Antibody Fv variants against ferrous iron transport protein A

A loop phenylalanine was the most distinctive residue of this site on ferrous iron transport protein A from Eubacteriales. All structures and binding effects here were computed, not measured.

Target sequence: MNKTTLNKIPLNCEAYIDSIECENGIKNRINDMGITEGEKIIPIIKSPFGDPRAYLSKGTVIALRESDCAKITVHPTQSYT

Starting Fv: VH: EVQLVESGGGLVQPKGSLKLSCAASGFTDNNYHMNWVRQAPGKGLEWVARISSKSPGYVTYYADSVKDRFTISRDDSQSMLYLQMNNLKTEDTAMYYCVRNSFDYWGQGTSVTVSS VL: DIQMTQSPASLSASVGETVTITCRASGNLYNLLAWFQQKQGKSPQLLVYNAYNLEDGVPSRFSGSGSGTQYSLKINSLQPEDFGSYYCQHSVSDSLTFGGGTKLEIK

Predicted complex (target, then binder):
Amino acid sequence: MNKTTLNKIPLNCEAYIDSIECENGIKNRINDMGITEGEKIIPIIKSPFGDPRAYLSKGTVIALRESDCAKITVHPTQSYT
Amino acid sequence: EVQLVESGGGLVQPKGSLKLSCAASGFTDNNYHMNWVRQAPGKGLEWVARISSKSPGYVTYYADSVKDRFTISRDDSQSMLYLQMNNLKTEDTAMYYCVRNSFDYWGQGTSVTVSS
Amino acid sequence: DIQMTQSPASLSASVGETVTITCRASGNLYNLLAWFQQKQGKSPQLLVYNAYNLEDGVPSRFSGSGSGTQYSLKINSLQPEDFGSYYCQHSVSDSLTFGGGTKLEIK
């Protein structure tokens, strides 16, 4: 499995969430938006220098600090051929 | 503990120059983008300049009001942030704050007065 | 750049009341918006980041809401220590912009 963290996914590239290890307040916010393990997530906007960023998942936009993105494990859909 | 301490403010005549410093401690300086924000007496907050960490290459951005007159720089080996202010105008009179990225930590500010 | 209009410019309220401050943008902010409190004579302090998240140590009577081009800060059960100025700020572009501010006075 080619796992990485959400903060390393390039803009407009799809990934699937494997785990969300953010602090409970942030994790609860993410889950309240319907964004959980197994869902597709796409970085759609990044601030200058990449922090914070906005993501699209389940038709919903969520903004995250890069430090919180680093606590979300994902696997990209990119080919490695 | 994160600390940001500004210095170098003072009274200066119009068209003069002044260099502000910010000493940073309590975090790894080369990982954080840094900002200067100012506030004129009795007025709101105005972002002035921003410099990235080393990783994208110390990229700089400026508000239109200070572009070509102010230069932001940093020295990560000394944990310092600087603002070189040239051709100062009375409208540059303000408290100047050193601010870490995401605006989560602010210094106490250093006062700059531009007056004849 | 994205312009920010903050309202009201000033506001008076009594302790225990609930107040709402609004920030409107000329373009989509994608929830990349923060709220700051500045007490008289002090540096600004971050209250809410990314539209909804309370910074550590901020009382739960503060909350952020909104999406797209309109965002609000709500203060429930106003306390005497809440007086001061409040600013919104977006992080969407290279030029960071603060709202014009709201001065909150306690009766």
């Amino acid at each position: 499995m080619n796992k990485t963290t959400l903060n390393k996914i390039p803009l407009n590239c799809e990934a699937y969430i494997d785990s969300i290890e953010c602090e409970n307040g942030i994790k609860n916010r993410i889950n309240d938006m319907g964004i959980t393990e197994g869902e597709k997530i796409i970085p759609i906007i990044k601030s200058p220098f990449g922090d914070p960023r906005a993501y699209l998942s389940k038709g919903t936009v969520i903004a995250l600090r890069e430090s919180d993105c680093a606590k979300i494990t994902v696997h990209p859909t990119q080919s490695y051929t | 503990e994160v600390q940001l301490v500004e210095s170098g403010g003072g009274l200066v005549q119009p068209k003069g120059s002044l260099k502000l410093s910010c000493a940073a401690s309590g975090f790894t300086d080369n990982n954080y983008h840094m900002n200067w924000v100012r506030q004129a007496p009795g007025k709101g907050l105005e972002w002035v300049a921003r410099i990235s960490s080393k990783s994208p290459g110390y990229v700089t951005y400026y508000a239109d009001s200070v572009k070509d007159r102010f230069t932001i720089s940093r020295d990560d080996s000394q944990s310092m942030l600087y603002l070189q202010m040239n051709n100062l105008k009375t409208e540059d009179t303000a408290m100047y704050y050193c601010v870490r990225n995401s605006f989560d930590y602010w210094g106490q500010g250093t006062s700059v007065t531009v007056s004849s | 750049d994205i312009q920010m209009t903050q309202s009201p410019a000033s506001l008076s309220a009594s302790v225990g009341e609930t107040v709402t401050i609004t920030c409107r943008a000329s373009g989509n902010l994608y929830n990349l918006l923060a709220w700051f409190q500045q007490k008289q004579g002090k540096s600004p302090q971050l209250l809410v980041y990314n539209a909804y998240n309370l910074e550590d140590g901020v009382p739960s009577r503060f909350s952020g809401s909104g999406s797209g081009t309109q965002y609000s800060l709500k203060i429930n059960s106003l306390q005497p220590e809440d007086f001061g100025s409040y600013y919104c700020q977006h992080s969407v572009s290279d030029s960071l912009t603060f709202g014009g501010g709201t001065k909150l006075e306690i009766k």

H: and L: mark the antibody's heavy and light chains, each numbered sequentially; unprefixed residues are the target's. Each variant was built on the baseline, the best design so far, which changed only where stated.

1. Y to W at position L:49 accompanied N to K at L:50. The framework tyrosine had rested against R65, and the asparagine against A63 and L64. Once both were made, the predicted interaction was severely undermined. No reliable pose emerged. Lysine may have been too long, or repelled by nearby R65.

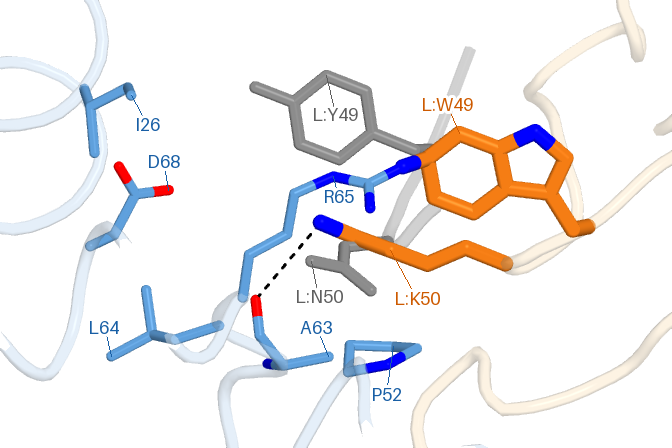
Y to W at L:49 and N to K at L:50 near A63, L64 and R65, with old side chains gray, new ones orange and target residues blue. Dashes in these pictures mark polar contacts in a single prediction; the discussion ignores those that don't recur across predictions.

2. D to W at H:104 came with Y to R at L:49. The aspartate had grazed R65, which the tyrosine lay against. Under these substitutions, modelled binding was far worse. The pose changed: H:W104 found no lasting contact and L:R49 only brushed Q78. Removing an acid and adding a base probably made this region inhospitable to R65.

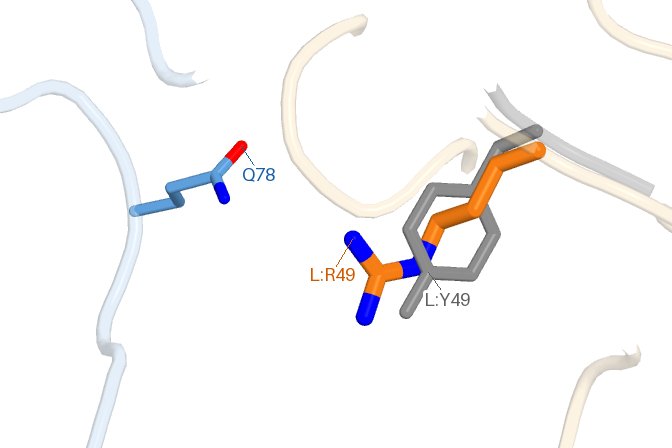
Y to R at L:49 with Q78, the old binder overlaid on the new pose.

3. S to D at H:52 joined L to G at L:32. The serine had touched F49, while the leucine nestled among P52, R53, A54 and A63. The pair was classed as strongly reducing predicted affinity. The model could not place the antibody reliably. Glycine presumably left a cavity, and aspartate was an unlikely partner for an aromatic ring.

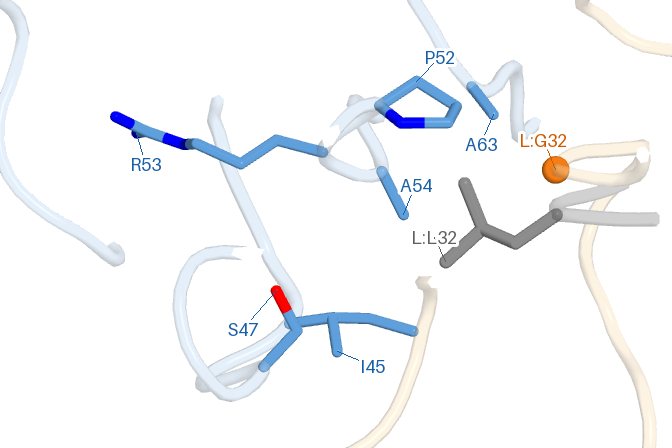
L to G at L:32 among P52, R53, A54 and A63.

4. N to D at L:31 accompanied Y to Q at L:49. The asparagine had hydrogen-bonded to the V61 backbone, and the tyrosine had contacted R65. With both in place, the computed interaction was greatly weakened. No dependable pose was found. Aspartate lacks asparagine's side-chain hydrogen-bond donor and glutamine lacks a ring; either loss could have mattered.

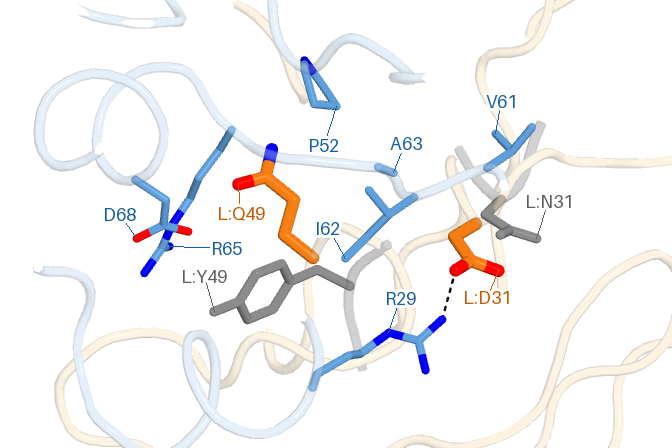
N to D at L:31 and Y to Q at L:49 near V61 and R65.

5. S to M at L:91 came with S to N at L:93, both in CDR-L3. L:S91 had touched P52 and made a backbone hydrogen bond to S47; L:S93 had skimmed P48. Under this pair, predicted binding was better, and the variant became the baseline. L:M91 lay against S47 and P52, L:N93 formed a backbone-to-backbone hydrogen bond with K46, and L:D94 gained a salt bridge to K46, although L:N50 left L64. Fuller packing and a better-seated loop plausibly contributed.

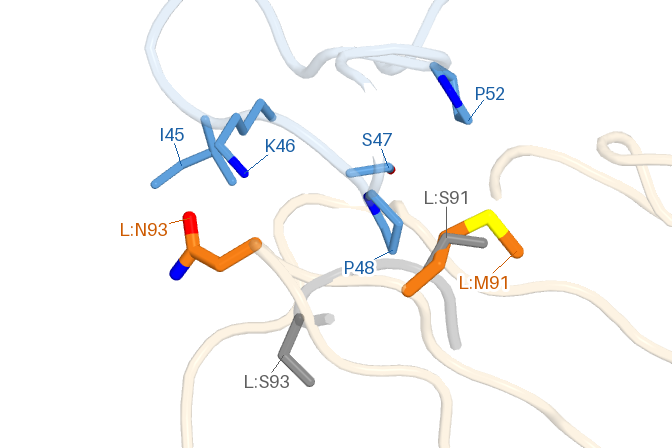
S to M at L:91 and S to N at L:93 beside K46, S47 and P52.

6. H to Q at H:33 joined D to A at L:94. The histidine had lain against F49, and the aspartate had paired with K46. The variant ranked as sharply affinity-reducing in the model. H:Q33 kept its F49 contact and added a hydrogen bond to that residue's backbone, but L:A94 merely grazed P48, and L:L32 and L:M91 lost some packing. Losing the salt bridge was a likely cause.

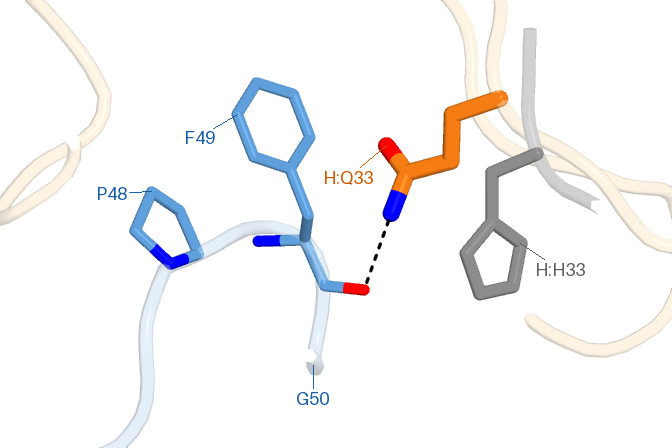
H to Q at H:33 beside P48, F49 and G50.

7. S to Q at H:102 accompanied Y to W at L:49. The serine had brushed R65, where the tyrosine rested. After both changes, the predicted interaction was about as strong as before, and neither was kept. H:Q102 hydrogen-bonded to D51 and touched R65, while L:W49 reached both I26 and R65. Losses, including the L:E55 salt bridge to R65, may have offset these gains.

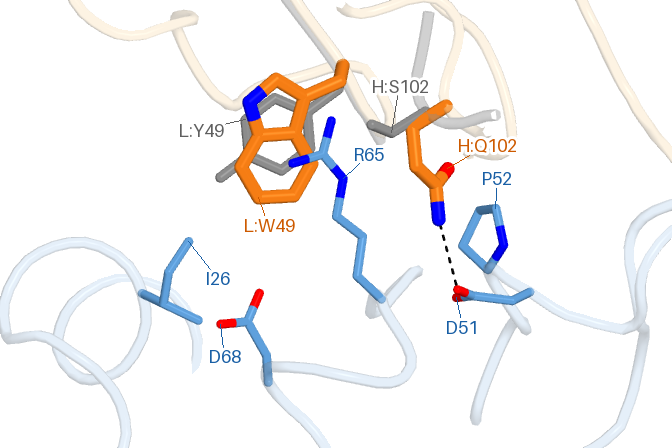
Y to W at L:49 and S to Q at H:102 near I26, D51 and R65.

8. N to D at L:93 came with D to E at L:94. Both old residues had held K46, through the backbone and a salt bridge respectively. Under these substitutions, computed binding was worse. L:D93 skimmed P48, L:E94 leaned on it, and L:M91 lost S47 and P52. Both K46 bonds disappeared, suggesting that geometry mattered beyond negative charge alone.

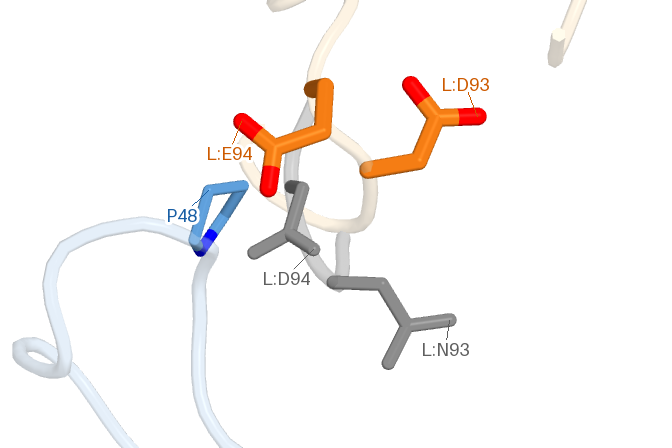
N to D at L:93 and D to E at L:94 with P48, the old binder overlaid on the new pose.

9. Y to W at L:49 joined S to E at L:95. The tyrosine had contacted R65, and the serine had only grazed P48. The pair was classed as enhancing predicted affinity and became the baseline. L:W49 again spanned I26 and R65, the L:E55 salt bridge was lost, and L:E95 stayed marginal to P48. The larger ring may have covered more hydrophobic surface, but it had brought no net gain in variant 7, so the glutamate may also have contributed.

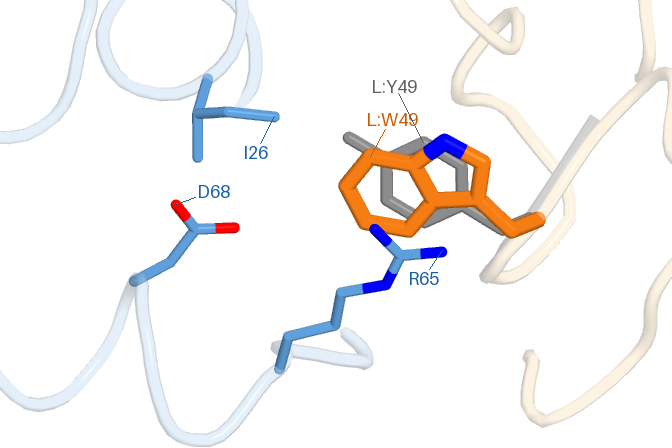
Y to W at L:49 near I26, R65 and D68.

10. E to K at L:55 accompanied D to I at L:94. The glutamate had been in light contact with R65, and the aspartate had paired with K46. Once both were made, the modelled interaction was badly undermined. No trustworthy pose resulted. Each substitution removed an acid near a basic target residue, probably spoiling the charge match.

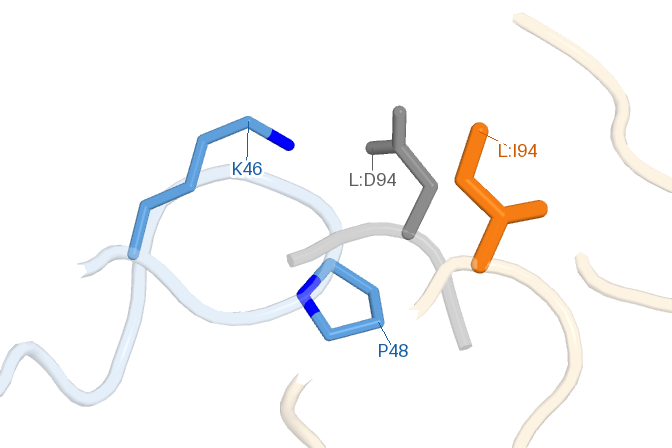
D to I at L:94 with K46 and P48, overlaid on the earlier design's pose.

11. W to Y at L:49 came with N to S at L:93, restoring two starting residues. The tryptophan had covered I26 and R65, and the asparagine had bonded to the K46 backbone. Under these reversions, predicted binding was much worse. L:Y49 touched only R65, and L:S93 brushed P48. The L:E55 salt bridge returned, but both K46 bonds vanished, suggesting that L:N93 had helped position its loop.

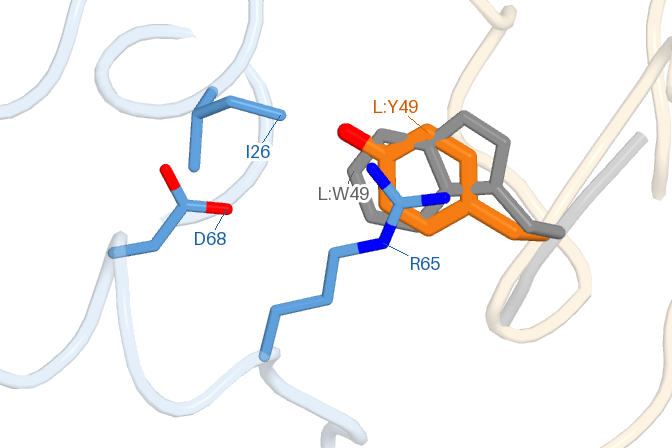
W to Y at L:49 near I26, R65 and D68.

12. S to W at H:52 joined N to W at L:31. The serine had bordered F49, and the asparagine had bonded to the V61 backbone. The model classed the pair as strongly affinity-reducing. H:W52 still met F49, while L:W31 settled against M33 without the V61 bond. Added bulk apparently could not replace that polar contact, though either ring may have crowded the interface.

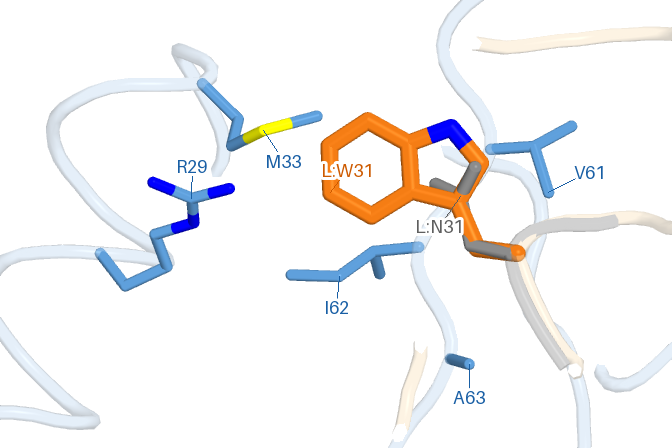
N to W at L:31 near M33 and V61.

13. S to G at H:52 accompanied Y to R at L:52. The serine had touched F49, and the tyrosine had lain along R29. With both made, the predicted interaction was weakened. H:G52 scarcely reached F49, while L:R52 made a backbone hydrogen bond to R29 and L:N53 also bonded to it. These bonds may not have repaid the lost packing and the like charge beside R29.

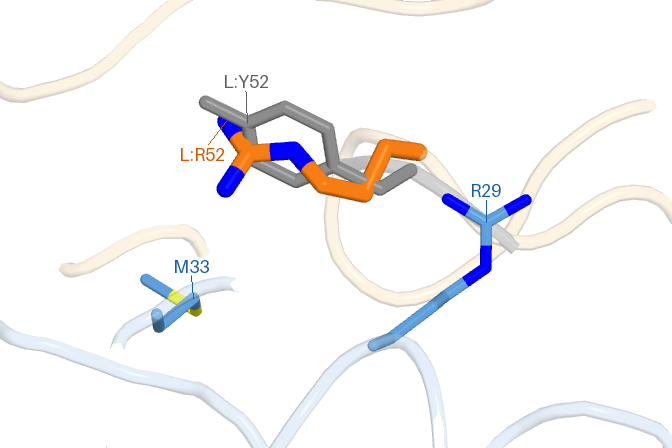
Y to R at L:52 near R29 and M33.

14. H to F at H:33 came with N to S at L:93. The histidine had contacted F49, and the asparagine the K46 backbone. Under this pair, computed binding was far worse. H:F33 stayed against F49, but L:S93 only skimmed P48, and L:L32 lost I45 and R53. As in variant 11, the K46 backbone bond disappeared, implicating the serine without clearing the phenylalanine.

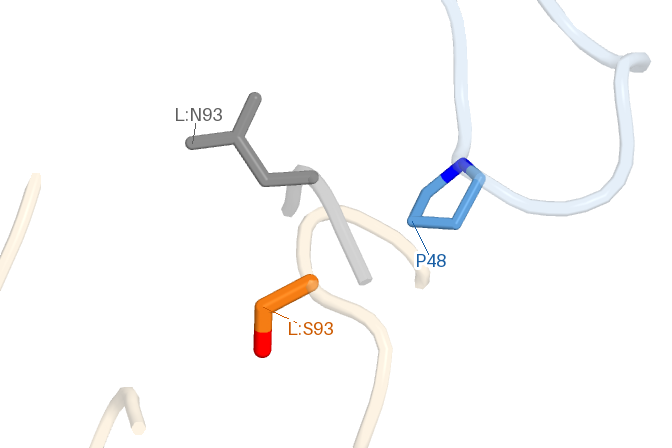
N to S at L:93 with P48, the old binder overlaid on the new pose.

15. I to V at H:51 joined L to P at L:32. The isoleucine had grazed F49, whereas the leucine sat among I45, P52, R53, A54 and A63. The variant was classed as greatly reducing predicted affinity. Its pose was unresolved. Proline was the likelier cause, since it would shrink a central side chain and constrain CDR-L1.

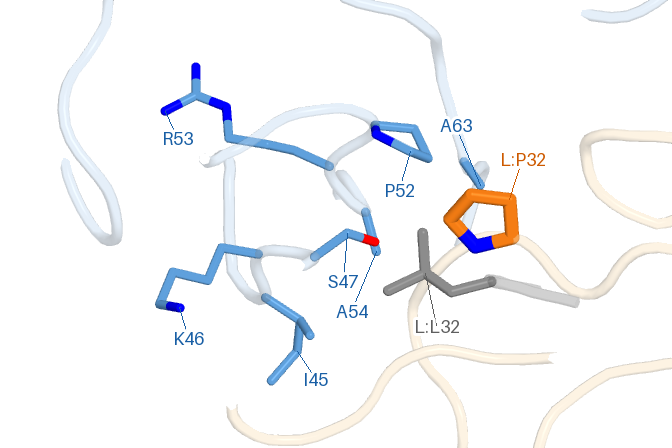
L to P at L:32 among I45, P52, R53, A54 and A63, overlaid on the earlier design's pose.

Variant 9 was best overall, with a confidently modelled interface and far better predicted binding than the start. It carried Y to W at L:49, S to M at L:91, S to N at L:93 and S to E at L:95.

Final Fv: VH: EVQLVESGGGLVQPKGSLKLSCAASGFTDNNYHMNWVRQAPGKGLEWVARISSKSPGYVTYYADSVKDRFTISRDDSQSMLYLQMNNLKTEDTAMYYCVRNSFDYWGQGTSVTVSS VL: DIQMTQSPASLSASVGETVTITCRASGNLYNLLAWFQQKQGKSPQLLVWNAYNLEDGVPSRFSGSGSGTQYSLKINSLQPEDFGSYYCQHMVNDELTFGGGTKLEIK

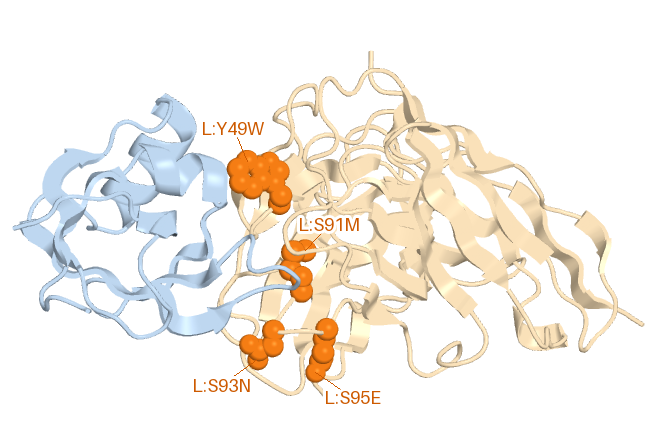
The final complex, with the target pale blue, the binder pale orange and side chains differing from the start as orange spheres.

Because substitutions came in pairs, preferences at single positions remained inferences. The predictions favored hydrophobic side chains around P52, namely L:L32 and L:M91, and aromatics against the helical residues, with L:W49 spanning I26 and R65 and L:Y52 along R29. They favored compact polar residues elsewhere: L:N31 and L:N50 bonding to the V61 and A63 backbones, and L:N93 with L:D94 holding K46. F49 was best left enclosed by H:H33, H:R50, H:S52 and H:Y61. The changes to avoid, by the same predictions, were glycine or proline at L:32, positive charge near R65 or R29, extra bulk at L:31 or H:52, and anything that broke the bonds to K46.